# A minibinder against a Micromonospora flavin reductase

The target is a flavin reductase family protein from an unclassified Micromonospora. Its site combines hydrophobic strand residues with polar helices and loops rich in arginine.

Target sequence: MTGDELRASMRMFPTGVVAVTALAGLRPVGLVVGSFFSVSLHPAQVGFCIGISSTSWPLVRAAPHFAINVLAAGQQDVVAALSRPGSAKFAGVDWHASDGVPVIDGVLACLECIPAAEHQAGDHRIVVAGVRRARVLRRADPLVFHQRRFATVAEAGHDAGHGTGGGGEVRLHRL

Starting binder, 64 residues: MAEYEKKYAPALLSEDFKDPLNQAMYFAYLYEKKGLTPEQLRRLAKRYGFAEPLEEYLRDVLSN

The predicted pose of the binder on its target:
């Protein structure tokens, strides 16, 4: 089994898209991750995966705390911006500081986090973070990545009309 | 150099762009949101050494 075979299978699994952000002094730093998941309610913990060669994660990790920004449908410009090197990442990104972390304008939710554990797992590191505060900021559709395409969600049965078993099934909507 | 290459090349120079998920997301952004054609994407990717990852992406999205 090769890494290419694993990637082909994992492309079928939809992910959300989050931005992990911190302040280095007054300067925002950050990166985008798709491998984001909840871990625990008591204590409140979440997790995400970071490539071991990331130059952005060490900058975020050096801050006393960081934010996880849950991106909304239509925020692909944020993804593209944070793909740029170094100081260019936040140019043109609308954000504000809240309790010492950058919050990107327009996101669905913000989780204010501290590191709890890191585990090396091959070519990635699994980060477990304690959540100090969680806020729902906007009720809108999420940014999803699936099958190499940006997407969002729709209520099951609403747009399909036929062939669904009943209401409640969520379907991906391409952006 | 074409204007679109100047505009989008900085991301391809990032260390974060070496991650395959970040590559796929950025190619999807350029194709879907910025409307770059496969030819434009190939030119950009070849110039910066990402021809193979781009062809993998295009194979998936153009076949469906």
């Amino acid at each position: 089994m090769t890494g290419d075979e694993l990637r082909a299978s994992m492309r079928m699994f939809p992910t959300g898209v989050v931005a992990v952000t911190a302040l280095a002094g007054l300067r925002p730093v950050g990166l985008v991750v798709g491998s984001f998941f909840s871990v625990s309610l008591h204590p409140a913990q979440v997790g995400f995966c970071i490539g071991i060669s990331s130059t952005s994660w060490p900058l975020v990790r050096a801050a006393p705390h960081f934010a996880i920004n849950v991106l909304a449908a239509g925020q692909q410009d944020v993804v593209a911006a944070l793909s740029r090197p170094g100081s260019a990442k936040f140019a043109g990104v609308d954000w504000h500081a809240s309790d010492g972390v950058p919050v990107i304008d327009g996101v669905l939710a913000c989780l204010e986090c501290i590191p709890a554990a890191e585990h090396q797992a091959g070519d990635h590191r699994i980060v477990v973070a304690g959540v100090r505060r969680a806020r729902v900021l906007r009720r809108a559709d999420p940014l999803v990545f699936h099958q190499r395409r940006f997407a969002t969600v729709a209520e099951a049965g609403h747009d399909a009309g036929h062939g669904t078993g009943g209401g409640g099934e969520v379907r991906l909507h391409r952006l | 150099m074409a204007e679109y290459e100047k505009k989008y090349a900085p991301a391809l120079l990032s260390e974060d762009f070496k991650d395959p998920l970040n590559q796929a997301m950025y190619f999807a952004y350029l194709y879907e949101k910025k409307g770059l054609t496969p030819e434009q994407l190939r030119r950009l990717a070849k110039r910066y050494g990402f021809a193979e990852p781009l062809e993998e992406y295009l194979r998936d999205v153009l076949s469906n």

All structures and shifts in binding here are computed predictions, with no measurement to confirm them. Each mutant is compared with the template, the best design so far, and its changes carry forward only where stated.

## Helix 2 and its neighbours

Q: Binder Glu15 touches target Thr55, Leu21 and Ala24 meet target Phe145, and Tyr29 lies against target Gln76, Asp77 and Ala80. Is E15S/L21K/A24V/Y29R affinity-enhancing, affinity-reducing or neutral?

A: Strongly affinity-reducing, by prediction. No reliable pose emerges. Placing charges at two packing positions may be responsible, but these four changes cannot be separated.

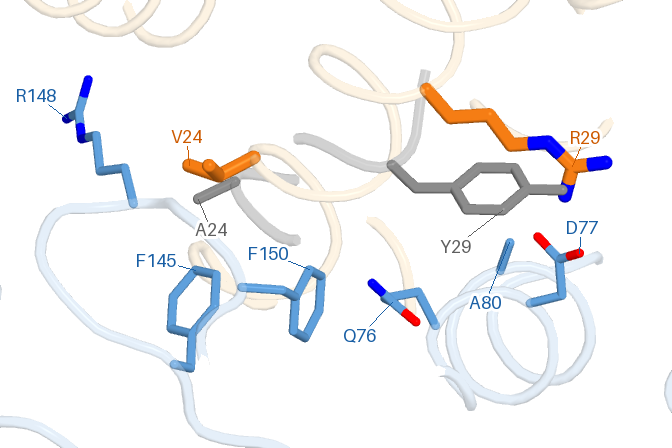
Y29R and A24V (old side chains gray, new orange) with target Asp77 and Phe145 (blue). Only one of the repeated predictions is pictured each time, with dashes for its possible hydrogen bonds; the text follows the consensus of the predictions, so the two can differ.

Q: Binder Asp16 bonds to target Ser56 and Lys89, Asp19 grazes target His124, Tyr29 hydrogen-bonds to target Asp77, and Glu32 meets target Arg149 and Phe150. Does D16N/D19T/Y29P/E32R strengthen or weaken the complex?

A: It greatly weakens the modelled complex, leaving the placement uncertain. Proline could disrupt helix 2, and the new arginine could repel target Arg149.

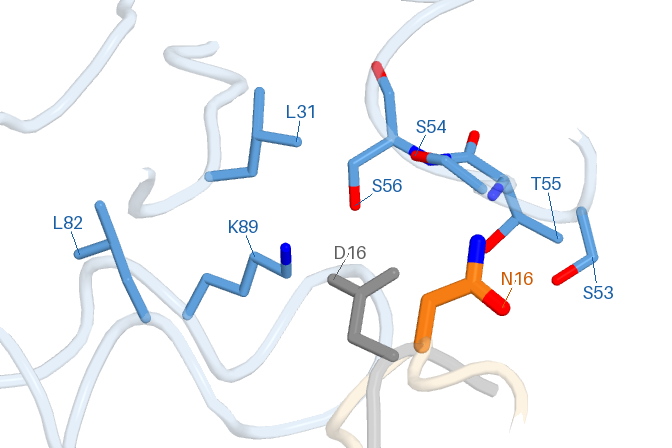
D16N overlaid on the earlier pose, with target Ser56 and Lys89.

Q: Binder Tyr4 has no lasting contact, while Ala24 rests on target Phe145. Would Y4F/A24S bind more weakly than the template, or more strongly?

A: Probably neither; predicted binding is roughly equal. Ser24 keeps its packing and hydrogen-bonds to target Arg148, while binder Met25 loses target Val17, perhaps offsetting the gain.

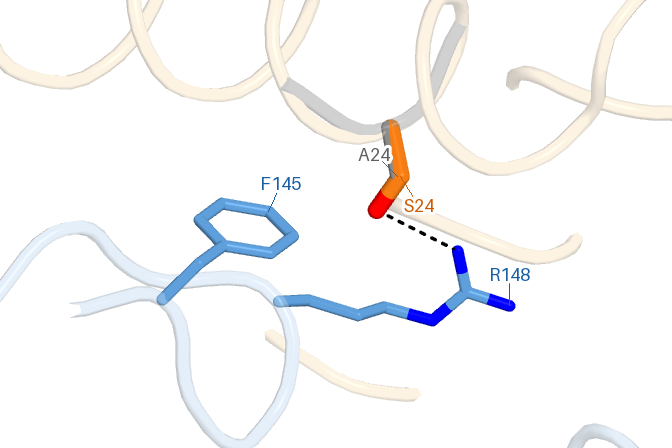
A24S with target Phe145 and Arg148.

Q: Binder Ala11 touches target Ser83 and Arg84; Met25 nestles among target Val17, Val79, Phe145 and Phe150; Tyr26 meets target Ala80 and Ser83; Glu56 pairs with target Arg11 and Arg148. How would you classify the effect of A11W/M25G/Y26F/E56W on affinity?

A: Neutral, as computed. The pose shifts, Gly25 gives up most packing, and Trp56 forms no salt bridges. New contacts may compensate: binder Trp11 and Tyr8 reach target Pro85, and Leu21 reaches target Val17.

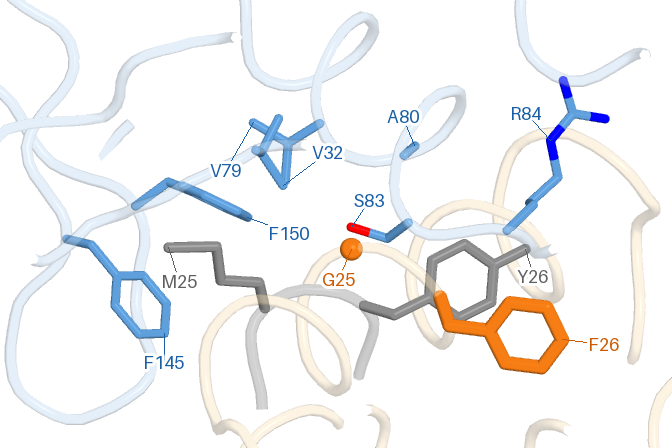
M25G and Y26F with target Val79, Arg84 and Phe150.

Q: Binder Ala28 sits against target Phe145 and Phe150, and Tyr57 against target Arg148. Does A28Q/Y57W strengthen or weaken the complex?

A: It is predicted to weaken it. Trp57 adds a hydrogen bond to the target Arg148 backbone, but Gln28 trades target Phe145 for Arg149. A longer, polar side chain may suit the aromatic patch poorly.

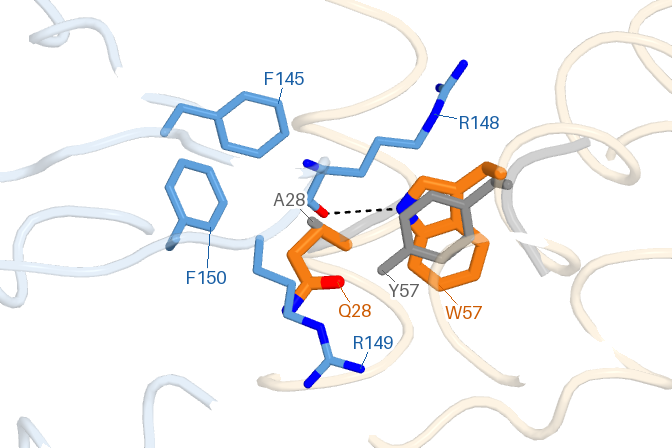
A28Q and Y57W with target Phe145, Arg148 and Phe150.

Q: Binder Ala11 touches target Arg84, Asp16 pairs with target Lys89, Leu21 meets target Phe145, and Glu56 bridges target Arg11 and Arg148. Would A11K/D16E/L21M/E56D bind more weakly or more strongly?

A: More weakly, the prediction says. Met21 keeps its contact, but Glu16 loses target Lys89, Asp56 loses target Arg148, and Lys11 brings positive charge beside target Arg84. Poorer charge matching is a plausible cause.

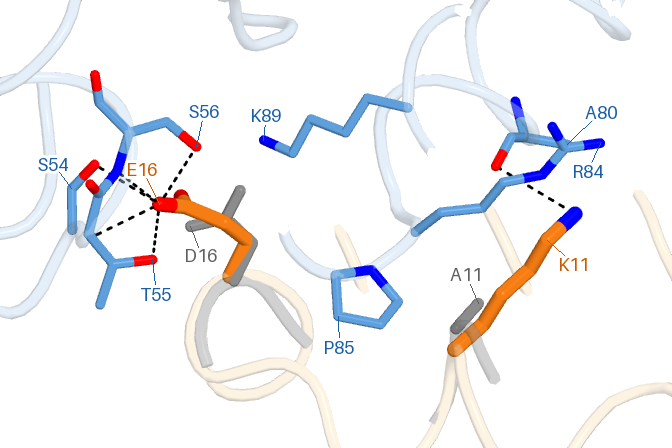
D16E and A11K with target Thr55, Ser56 and Arg84.

Q: Binder Tyr29 covers target Gln76, Asp77 and Ala80, hydrogen-bonding to the aspartate. Is Y29R alone affinity-enhancing, affinity-reducing or neutral?

A: A large drop in affinity is predicted, with no dependable pose. Although arginine could pair with aspartate, this surface apparently needs the ring's packing more than a complementary charge.

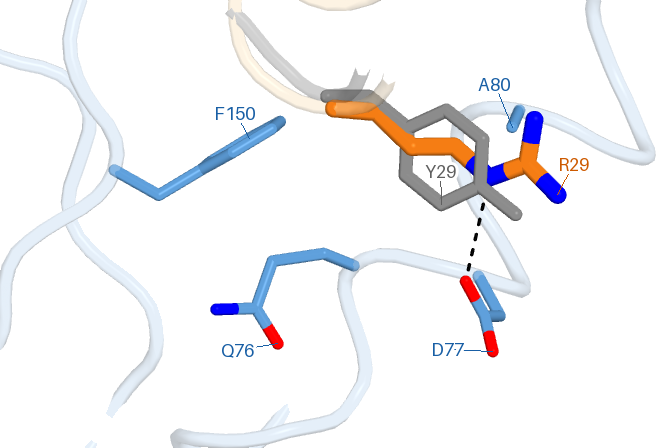
Y29R with target Gln76, Asp77 and Ala80.

Q: Binder Ala11 contacts target Ser83 and Arg84, and Ala28 contacts target Phe145 and Phe150. Does A11G/A28G strengthen or weaken the complex?

A: It sharply weakens the computed complex, and no clear binding mode remains. Glycine removes both methyl groups and probably loosens helices 1 and 2.

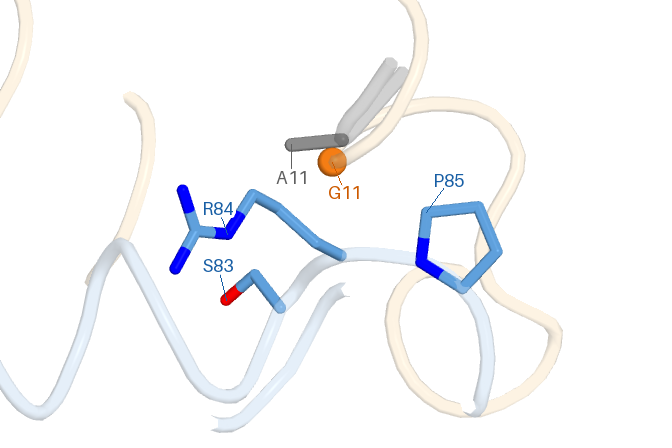
A11G with target Ser83, Arg84 and Pro85.

Q: Binder Ala24 leans on target Phe145. Would A24S alone bind more weakly or more strongly?

A: More strongly, by prediction, and it becomes the template. The small hydroxyl probably helps by bonding to target Arg148 while preserving the packing; binder Asp16 also gains a bond to target Thr55. The contacts do not clearly explain why including Y4F erased the benefit.

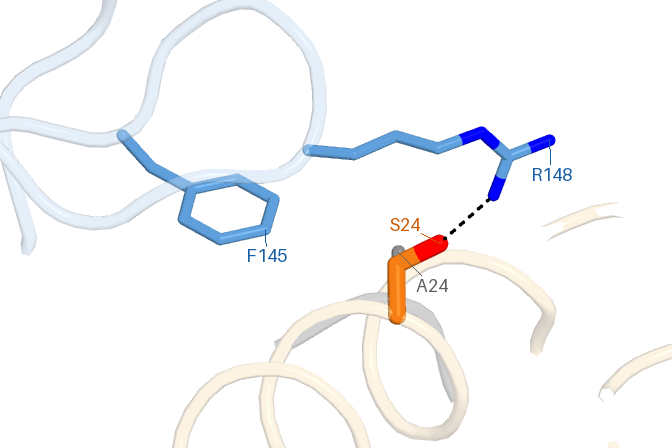
A24S with target Phe145 and Arg148.

## The target's loops and their arginines

Q: Binder Ala11 touches target Ser83 and Arg84, Glu15 target Thr55, and Leu21 target Phe145, while Lys33 pairs with target Asp77. How would you classify A11D/E15S/L21H/K33D?

A: Strongly affinity-reducing, as modelled. Asp11 and Ser15 gain hydrogen bonds to the target backbone and His21 keeps its contact, but Asp33 faces a like charge in target Asp77. That repulsion likely contributes.

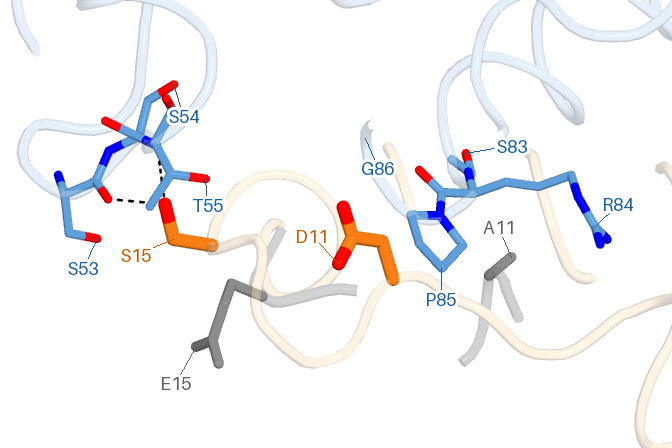
A11D and E15S with target Ser53, Thr55 and Ser83.

Q: Binder Val61, in helix 4, hydrogen-bonds through its backbone to target Arg149. Does V61I strengthen or weaken the complex?

A: It is expected to weaken it. Ile61 adds packing against that arginine, but binder Ser24 and Asp16 lose their bonds to target Arg148 and Thr55, respectively. The extra bulk may nudge the binder out of position.

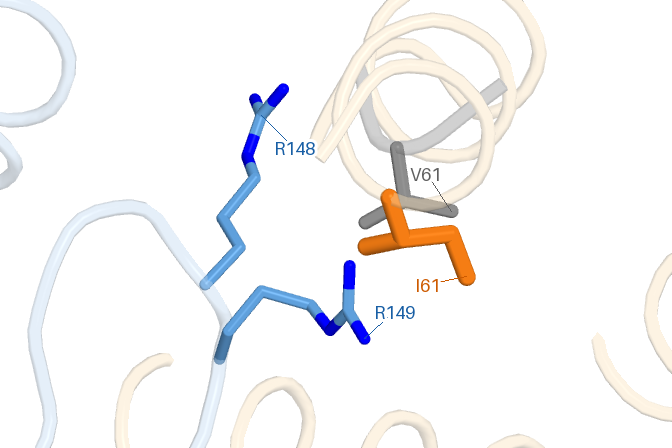
V61I with target Arg148 and Arg149.

Q: Binder Asp16 hydrogen-bonds to target Thr55 and Ser56, while Glu32 touches target Arg149 and bonds to the Phe150 backbone. Would D16G/E32D bind more weakly or more strongly?

A: Stronger binding is predicted, and both changes carry forward. Gly16 holds no lasting contact, but Asp32 forms a salt bridge with target Arg149. The shorter acid may place its charge better, though neither change is tested alone.

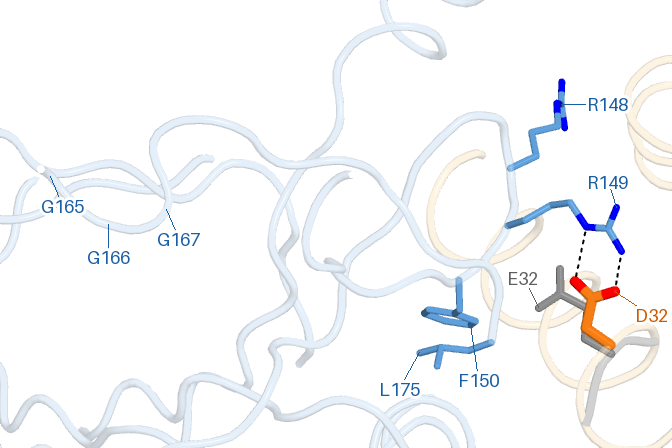
E32D with target Arg149 and Phe150.

Q: Binder Ala2 and Gly16 lack stable contacts, Ala11 touches target Ser83, and Ser24 meets target Phe145 and Arg148. Is A2S/A11V/G16D/S24D affinity-enhancing, affinity-reducing or neutral?

A: Affinity-enhancing, as computed, making this the template. Asp24 forms a salt bridge with target Arg148, Val11 reaches target Arg84, and Asp16 regains target Thr55 and Ser56; Ser2 stays uninvolved. Together these gains seem to outweigh binder Lys33 losing target Asp77.

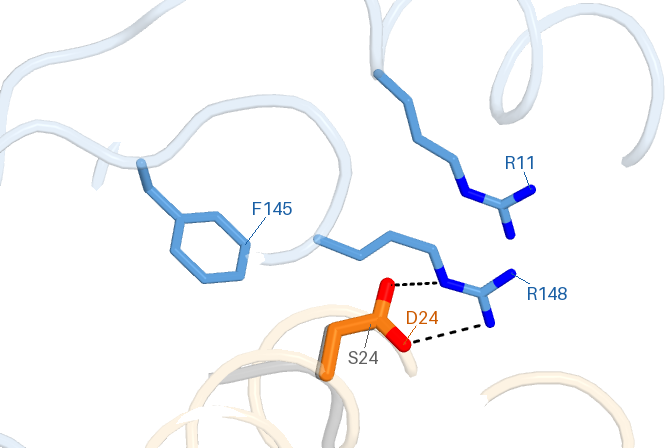
S24D with target Arg11, Phe145 and Arg148.

Q: Binder Pro10, in helix 1, only brushes target Pro85, and Asn22, in helix 2, has no regular partner. Does P10D/N22L strengthen or weaken the complex?

A: It strengthens the modelled complex, and both changes are kept. Asp10 pairs with target Arg84, Leu22 grazes target Ser83, and binder Lys34 pairs with target Asp77. Better charge matching may explain the gain, though the credit cannot be divided.

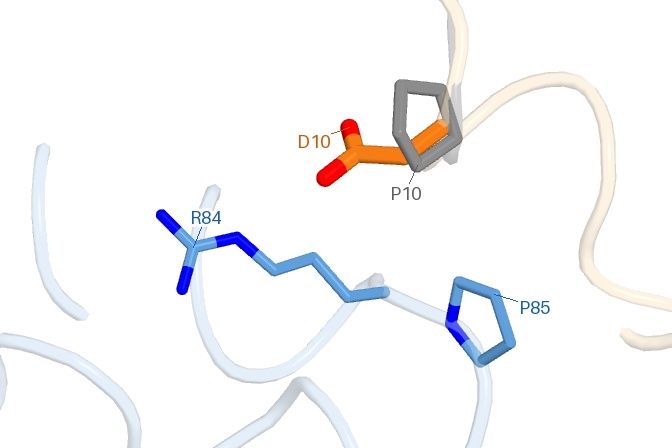
P10D with target Arg84 and Pro85.

## The binder's loop and the hydrophobic patch

Q: Binder Ser14, in the loop after helix 1, lies against target Pro85. Would S14W bind more weakly or more strongly?

A: Much more weakly, by prediction. Trp14 spreads across target Ser83, Arg84, Pro85 and Lys89, but binder Asp10 loses its salt bridge and Asp16 its bonds to target Ser56. The large ring probably crowds out these polar contacts.

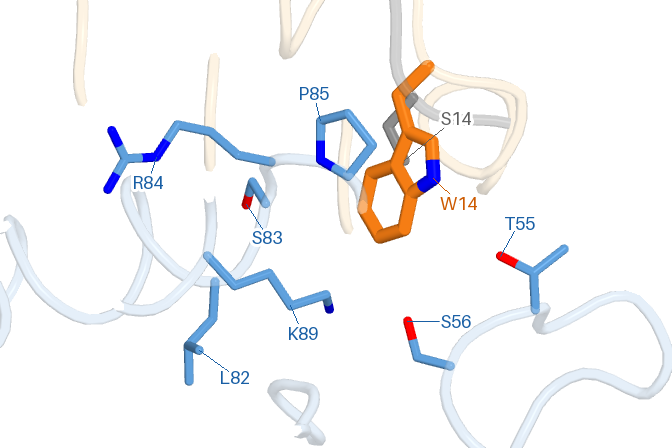
S14W with target Arg84, Pro85 and Lys89.

Q: Binder Glu15 skims target Thr55, Met25 occupies the hydrophobic patch, Lys33 again pairs with target Asp77, and Glu56 with target Arg11 and Arg148. How would you classify E15R/M25F/K33A/E56Q?

A: Strongly affinity-reducing, as modelled. Phe25 additionally reaches target Val32, but Arg15 finds no partner, and Ala33 and Gln56 forfeit their salt bridges. Those losses may dominate, although the ring could also fit poorly.

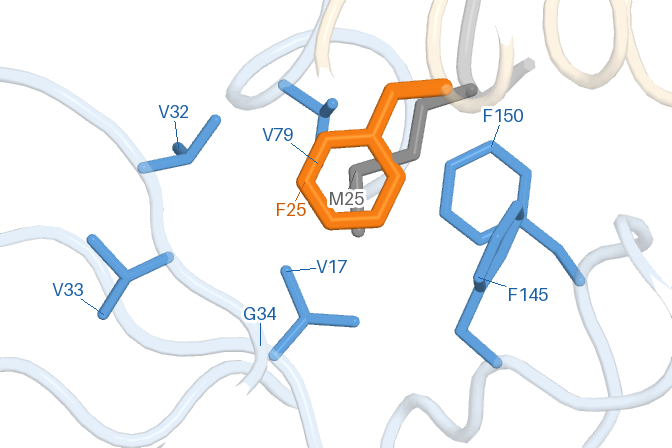
M25F with target Val17, Val32, Phe145 and Phe150.

## The whole interface

The best design is the template produced by P10D/N22L. It differs from the start by A2S, P10D, A11V, N22L, A24D and E32D, and is predicted to bind far better, with a confidently modelled interface.

Final binder: MSEYEKKYADVLLSEDFKDPLLQDMYFAYLYDKKGLTPEQLRRLAKRYGFAEPLEEYLRDVLSN

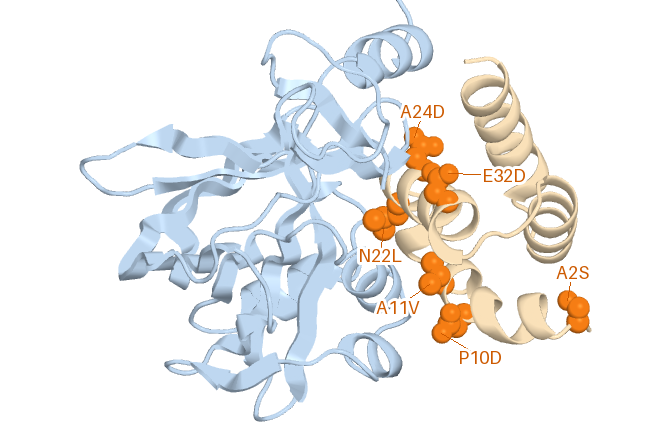
The final complex, with the target pale blue, the binder pale orange and changed side chains as orange spheres.

The predictions favor a well-packed helix 2 edged with complementary charges. Binder Leu21, Met25 and a small Ala28 cover the patch around target Phe145 and Phe150, although one rearranged mutant tolerates losing Met25. Binder Tyr29, beside target Asp77, has the clearest individual support among the original residues.

They also favor acids facing the target's arginines: Asp10 at target Arg84, Asp24 at target Arg7 and Arg148, Asp32 at target Arg149, and Glu56 and Asp60 at target Arg11 and Arg148. Binder Lys33 and Lys34 complement target Asp77, while Asp16 hydrogen-bonds to target Thr55 and Ser56. Much of this evidence comes from combined changes.

Single changes argue against arginine at binder position 29 and added bulk at 14 or 61. Less directly, the predictions disfavor like charges facing each other, proline at 29 and glycine at 11 and 28.